The site on this DsbA family protein from Lactobacillus nasalidis posed a problem of mixed chemistry. A strand offered backbone hydrogen-bonding groups among phenylalanines and leucines, while a neighboring helix mingled greasy side chains with charged ones. A binder had to cover the nonpolar surface without leaving polar groups buried and unpaired. All structures and binding outcomes described here came from a model, and none was measured.

Target sequence: MFELFLFINPLGLSCYQLEKRIRLLAAELKLEISVNYIPMVTMEAMKADMVKRNWNFNTSINLASYHDASVSAQSFYYAVQIAYGKKKARSFLFKLQESLSDGQRCYSPQLARELLKQLGTDLAEVEAAM

Starting binder, an 83-residue minibinder: NDEELEELFKLLARRLQRILYEEFGEPPGEEEEEDDDVFPEAAVFVRRANGPDFDPDDLRPVNVQVSRSIAEEYKRFIEEYAQ

In the starting model, the binder's first helix lay against the target's L18, R21, I22 and L25. Its strand, residues 43 to 48, paired with the target strand running from F2 to F7, and its second helix covered the target's F5 and F7. Each mutant was made from the best design so far, the incumbent, and compared with it. Swaps always refer to binder residues.

The first mutant combined L12V, L16F and Y81W. In the first helix, L12 had touched the target's F2, L25, L31 and I33, and L16 the target's L4, I22 and L25; in the second, Y81 had met the target's F5, N36 and I38. Predicted binding was weaker. V12 kept only the target's F2, F16 traded L25 for L6, and W81 let go of I38. All the replacements were hydrophobic, so shape was the likelier problem, though no single swap could be blamed.

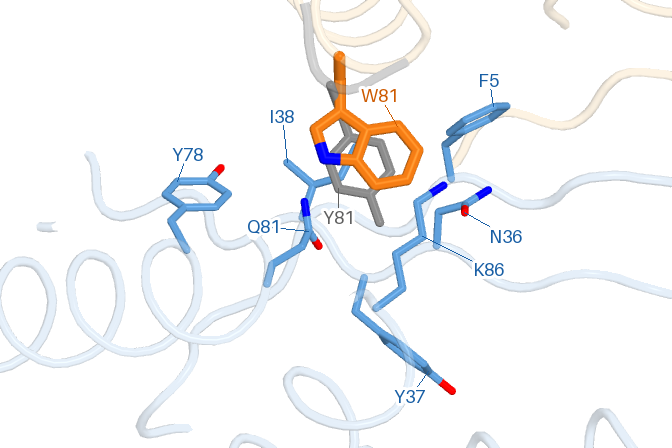
Y81W near the target's F5, N36 and I38, with the old side chain gray, the new one orange and target residues blue. In every panel, a dashed line is a polar contact in that particular model; only those that persist from model to model count as bonds in the text.

Next came L11F, L12R and R48F. L11 had rested on the target's L29, L12 in its nonpolar patch, and the strand's R48 on the target's F2. The mutant was far inferior by the score, and the model could not place it reliably. A charged arginine among hydrophobic neighbors was a plausible cause, but either new ring could have contributed.

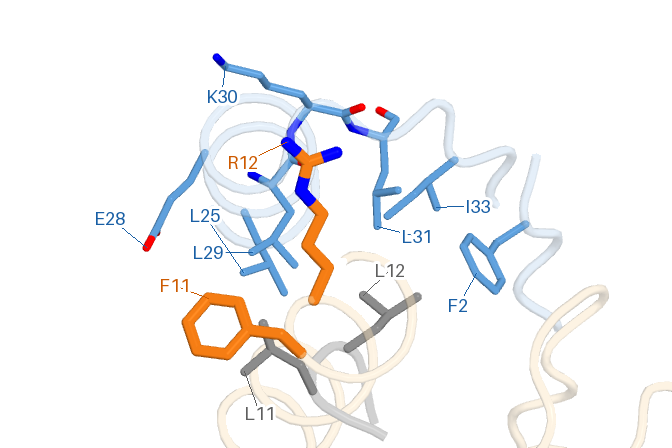
L12R and L11F, laid onto the earlier pose, near the target's F2, L25, L29 and L31.

E23K, V44P and R47A altered both helix and strand. E23 had formed a salt bridge with the target's R21, V44 had touched the target's L6, and R47 had paired with the target's E3 through backbone and charge while lying against F5. Together they were predicted to diminish binding sharply, with no dependable complex. Each carried a risk: lysine faced a like charge, proline lacked a strand's backbone NH, and alanine could form no salt bridge.

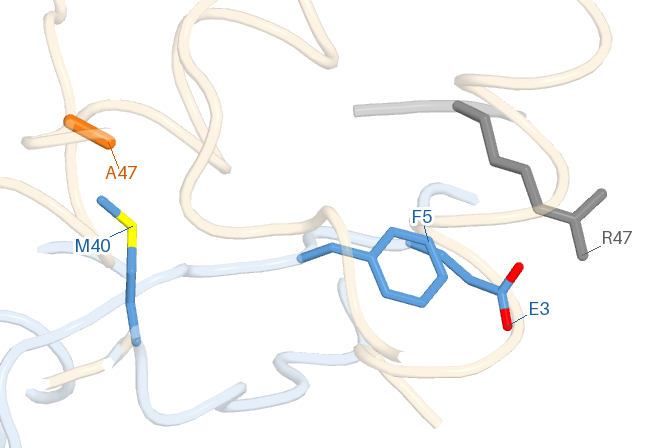
R47A, laid onto the earlier pose, beside the target's E3 and F5.

L16S was tested alone, at the leucine lying among the target's L4, I22 and L25. Predicted binding was much weaker, and the binder's placement became uncertain. A short, polar serine probably left this hydrophobic space unfilled.

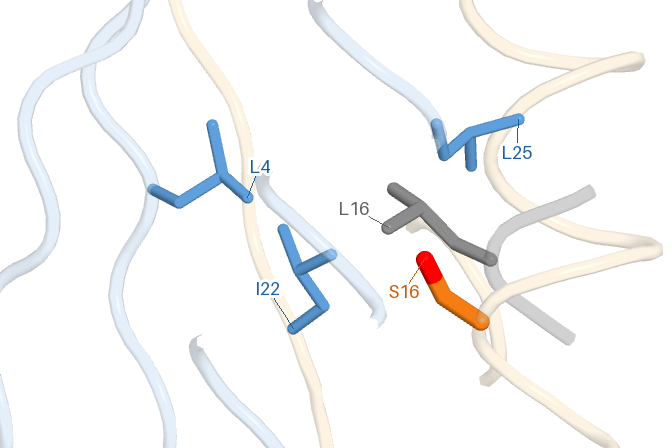
L16S among the target's L4, I22 and L25.

Another mutant joined F54Y, L59K and F77L. In the loop after the strand, F54 had grazed the target's F5 and L59 had leaned on it, while F77 in the second helix had covered the target's F7. The set was inferior by the score. Neither Y54 nor K59 held a lasting contact, although L77 still reached the target's F7. Thinner nonpolar cover over the target strand may have been the cost.

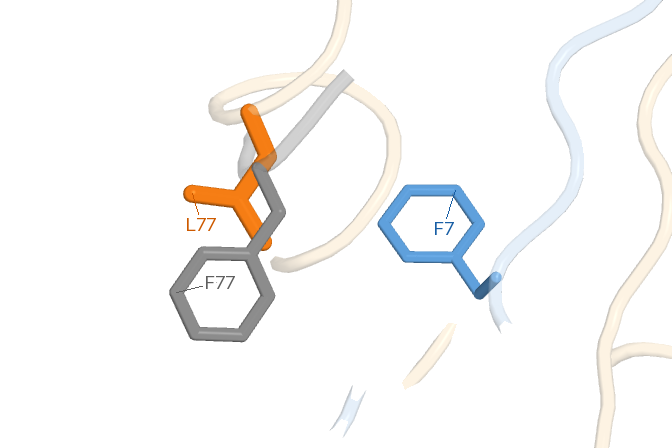
F77L beside the target's F7.

E41M, A42F and A43D changed the entry to the strand. E41 had contacted the target's L13 and formed a salt bridge with R53, though close to the like-charged D49. A42 had skimmed the target's F7 and I8, and A43 had met F7 through backbone and side chain. These swaps were predicted to diminish binding. M41 touched the target's K52 and F42 settled against F7 and I8, but D43 kept only the backbone bond. Losing the salt bridge, or putting a carboxylate beside an aromatic ring, may have outweighed the added packing.

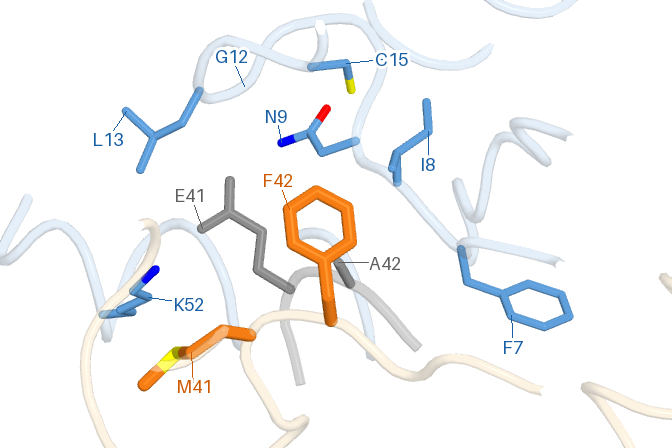
E41M and A42F near the target's F7, I8, L13 and K52.

L12Q, F39D and A43T all introduced polar groups. L12 had occupied the patch around the target's F2 and I33, the loop residue F39 had touched the target's E44, and A43 the target's F7. Predicted binding fell far below the incumbent's, and no trustworthy pose emerged. Glutamine in a greasy patch and aspartate near a glutamate were both suspects.

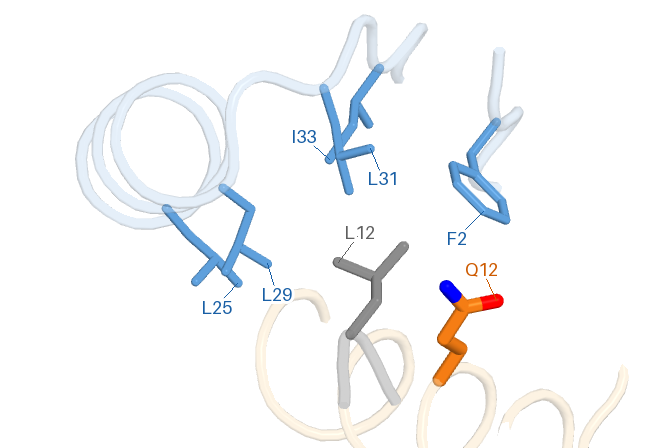
L12Q, laid onto the earlier pose, among the target's F2, L25, L31 and I33.

L12V then returned by itself, shortening the leucine that had touched the target's F2, L25, L31 and I33. The mutant was about level by the score, and the incumbent stayed. Valine reached only the target's F2, so the other contacts appeared dispensable if the residue remained nonpolar. This also pointed to L16F, Y81W or the combination as the first mutant's trouble.

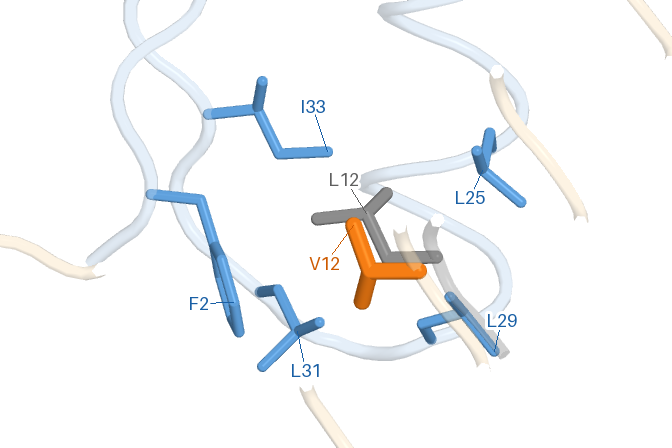
L12V near the target's F2, L25, L31 and I33.

L16Q put a longer polar side chain where leucine had met the target's L4, I22 and L25. It was predicted to diminish binding greatly, and the model found no convincing arrangement. Since glutamine is near leucine in size yet fared like serine, the position seemed to need hydrophobicity as well as bulk.

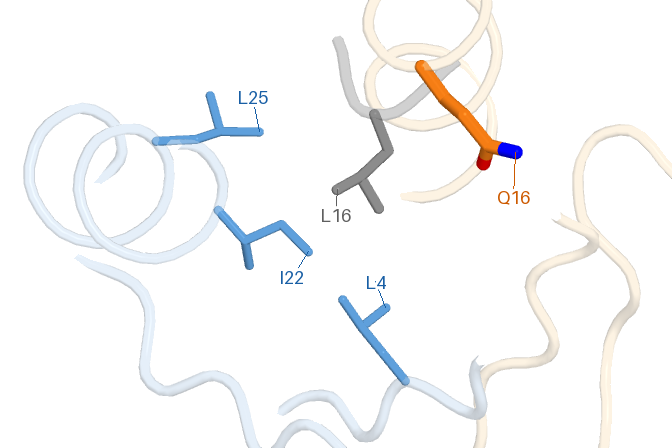
L16Q, laid onto the earlier pose, among the target's L4, I22 and L25.

The following mutant carried E23F, E41Q and V44Y. E23 had paired with the target's R21, E41 with the target's R53, and V44 had sat on the target's L6. Predicted binding was essentially unchanged, and the swaps were not kept. F23 spread over the target's Q17, L18 and R21, while Q41 made no persistent contact. The strand slipped by one residue, so that A42 now bonded to the backbone of the target's F7 and Y44 to that of F5. New packing may have offset the lost salt bridges.

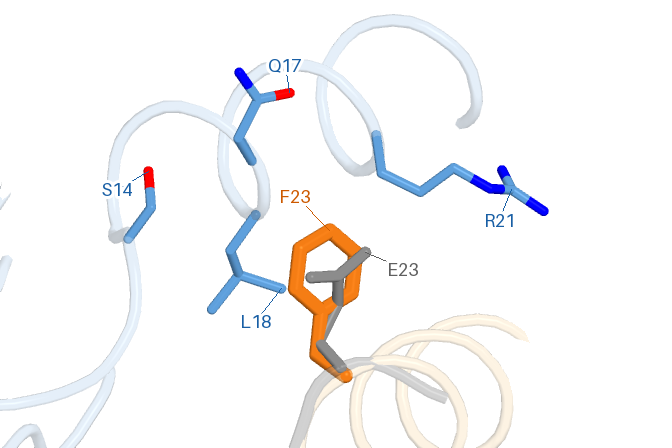
E23F near the target's S14, Q17, L18 and R21.

V44A trimmed the strand valine that had rested on the target's L6. This mutant was far inferior by the score and had no reliable pose. Valine favors strand geometry and supplies nonpolar bulk, and alanine probably gave too little of either. The tyrosine tolerated earlier offered both, albeit with other swaps and a shifted strand.

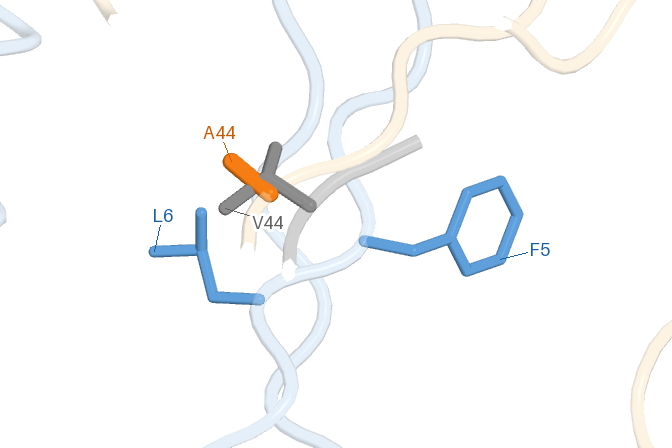
V44A beside the target's F5 and L6.

R47K exchanged one positive residue for another, where arginine had touched the target's F5 and made a backbone bond and salt bridge with E3. Predicted binding hardly moved, so the incumbent remained. Lysine kept the backbone bond and the contact with the target's F5 but lost the salt bridge, suggesting that this charge pair contributed little.

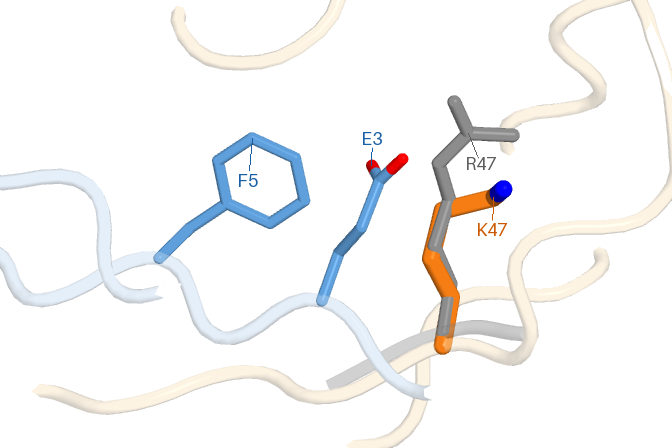
R47K beside the target's E3 and F5.

A43V enlarged the strand alanine that had lain against the target's F7 and bonded to its backbone. The swap was predicted to boost binding, and this mutant became the incumbent. Valine kept both interactions and found no new partner. Its branched side chain probably fitted the ring more snugly and helped hold the strand extended.

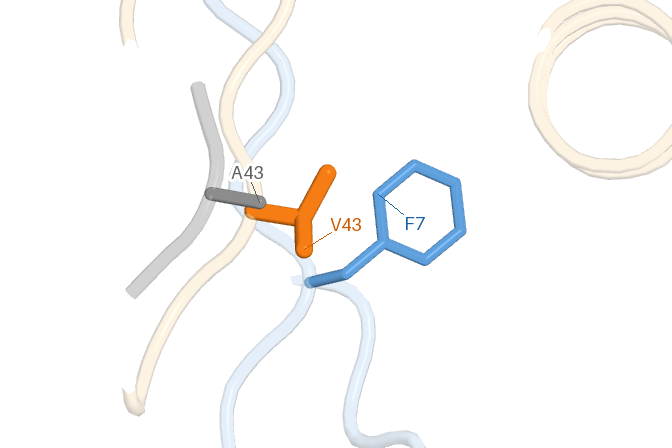
A43V beside the target's F7.

V43W enlarged that position again, replacing the valine that now met the target's F7. Predicted binding was weaker than with valine. Tryptophan only brushed the target's F5, L6 and F7, and the backbone bond to F7 disappeared. The large ring seemed unable to fit while the strands stayed closely paired.

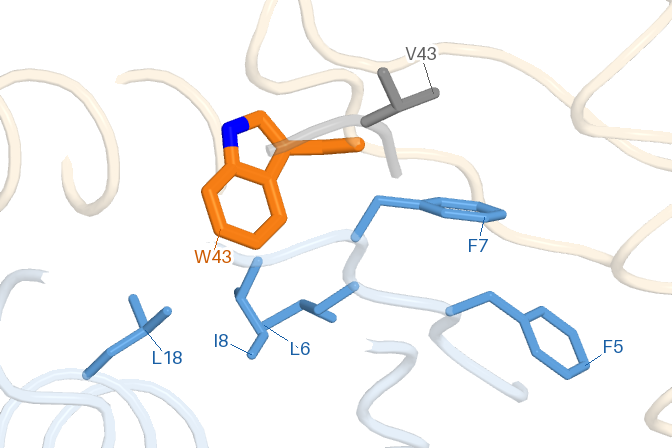
V43W near the target's F5, L6 and F7.

F9L, A13V and E32P were then added to the V43 design. In the first helix, F9 had touched the target's F2, whereas A13 and the loop residue E32 had no regular partner on the target. The mutant was superior by the score, and all three swaps were carried forward. L9 still met the target's F2, and V13 and P32 stayed clear of the interface. The contacts did not explain the gain. Better internal packing or a stiffer loop was possible, but no swap was tested alone.

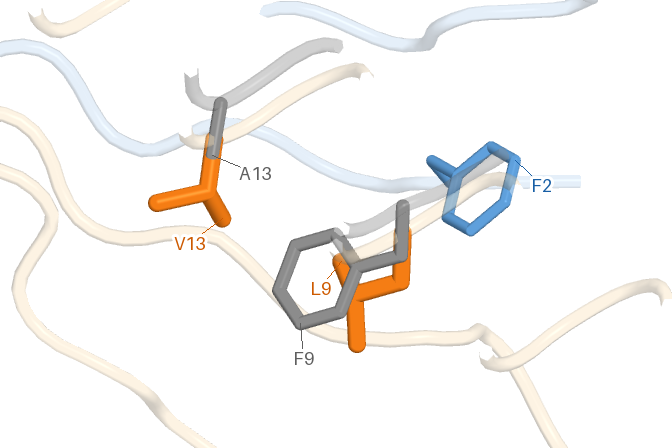
F9L and A13V, with the target's F2.

L11E, L16K and F77N followed. In the new incumbent, L11 had only glanced off the target's L29, L16 had remained among the target's L4, I22 and L25, and F77 had covered the target's F7 and M40. Predicted binding was much weaker. E11 touched the target's L25 and N77 kept only F7, while K16 lost its hold entirely, and L9 and L12 left the target's F2. The lysine fitted the pattern of poorly tolerated polar residues at position 16, though the other swaps may have shared the blame.

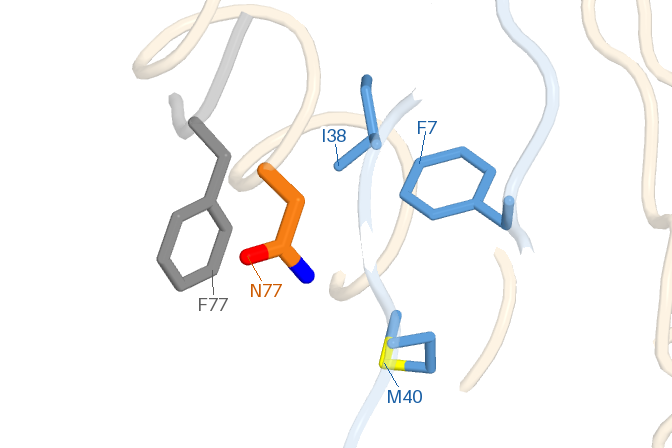
F77N near the target's F7, I38 and M40.

E41S shortened the loop glutamate, which by then lay against the target's A45 and A48 and formed a salt bridge with K52, still near D49. It was predicted to diminish binding. Serine hydrogen-bonded to the target's K52 but lost the packing, and the binder's E23 and F24 gave up contacts with the target's S14. The glutamate's reach and charge probably helped seat this region, although the earlier mutant containing E41Q had shown that its loss could be absorbed in another setting.

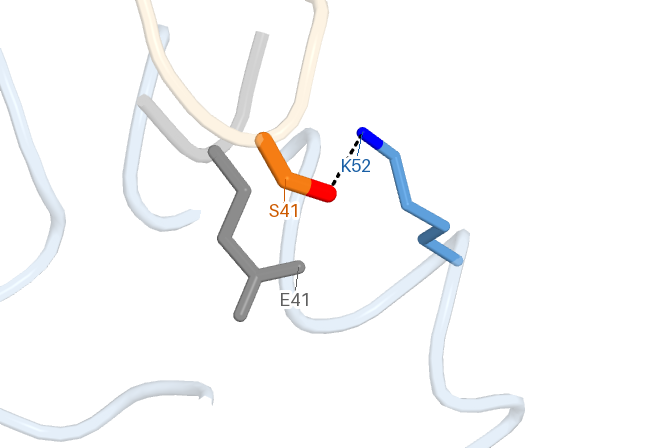
E41S beside the target's K52, with the old binder laid onto the new pose.

F24Y added a hydroxyl to the first-helix ring that had nestled against the target's S14, C15 and L18. The mutant was far inferior by the score. Tyrosine gained hydrogen bonds to the backbone of the target's S14 and C15 but no longer packed against C15. The contacts alone did not explain so large a drop; burying the hydroxyl may have cost more than its bonds repaid.

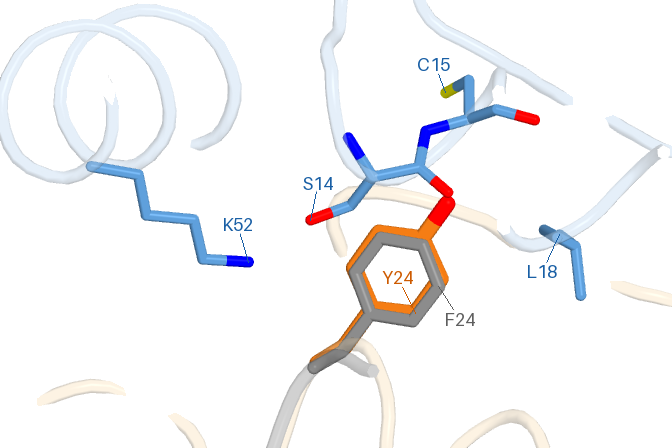
F24Y near the target's S14, C15 and L18.

R15K, I19V and E22P all fell in the first helix. R15 had touched the target's L25 and paired with E28, I19 had met the target's L18 and R21, and E22 had formed a salt bridge with R21. Together they were predicted to diminish binding steeply. K15 preserved its contacts and V19 shifted from the target's L18 to L25, but P22 lost the salt bridge. Proline may have distorted the helix, since the binder's L16, E23 and F24 also lost contacts.

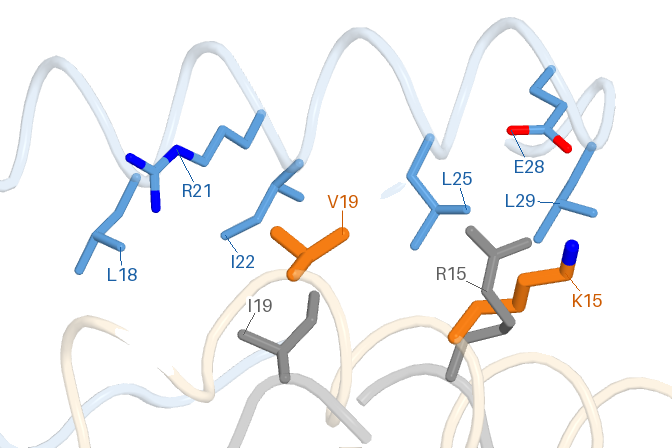
I19V and R15K near the target's L18, R21, L25 and E28.

The best design overall carried F9L, A13V, E32P and A43V. It was far superior to the start by the score, and its interface was modelled with confidence.

Final binder: NDEELEELLKLLVRRLQRILYEEFGEPPGEEPEEDDDVFPEAVVFVRRANGPDFDPDDLRPVNVQVSRSIAEEYKRFIEEYAQ

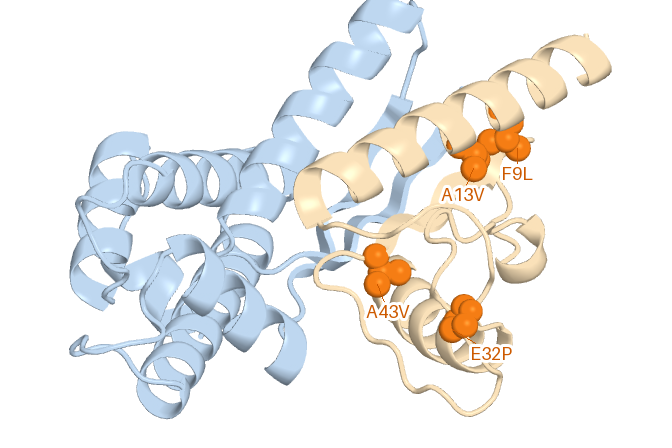
The final complex, with the target pale blue, the binder pale orange and side chains that differ from the start as orange spheres.

The predictions favored a binder that paired backbones with the target strand and surrounded it with well-fitted nonpolar side chains. Single swaps gave the clearest guidance: leucine at binder position 16 against the target's L4, I22 and L25, phenylalanine at 24 against S14, C15 and L18, and valines at 43 and 44 against F7 and L6. Position 12 accepted leucine or valine, and position 47 arginine or lysine. Glutamate was preferred to serine at 41, near the target's K52.

Combined swaps gave weaker support for keeping L59, F77 and Y81 over the target's F5 and F7, and glutamates at binder positions 22 and 23 opposite the target's R21. The predictions argued against polar residues at 16 and probably 12, a hydroxyl on the ring at 24, tryptophan at 43, alanine at 44 and, less certainly, proline within the contacting helix or strand.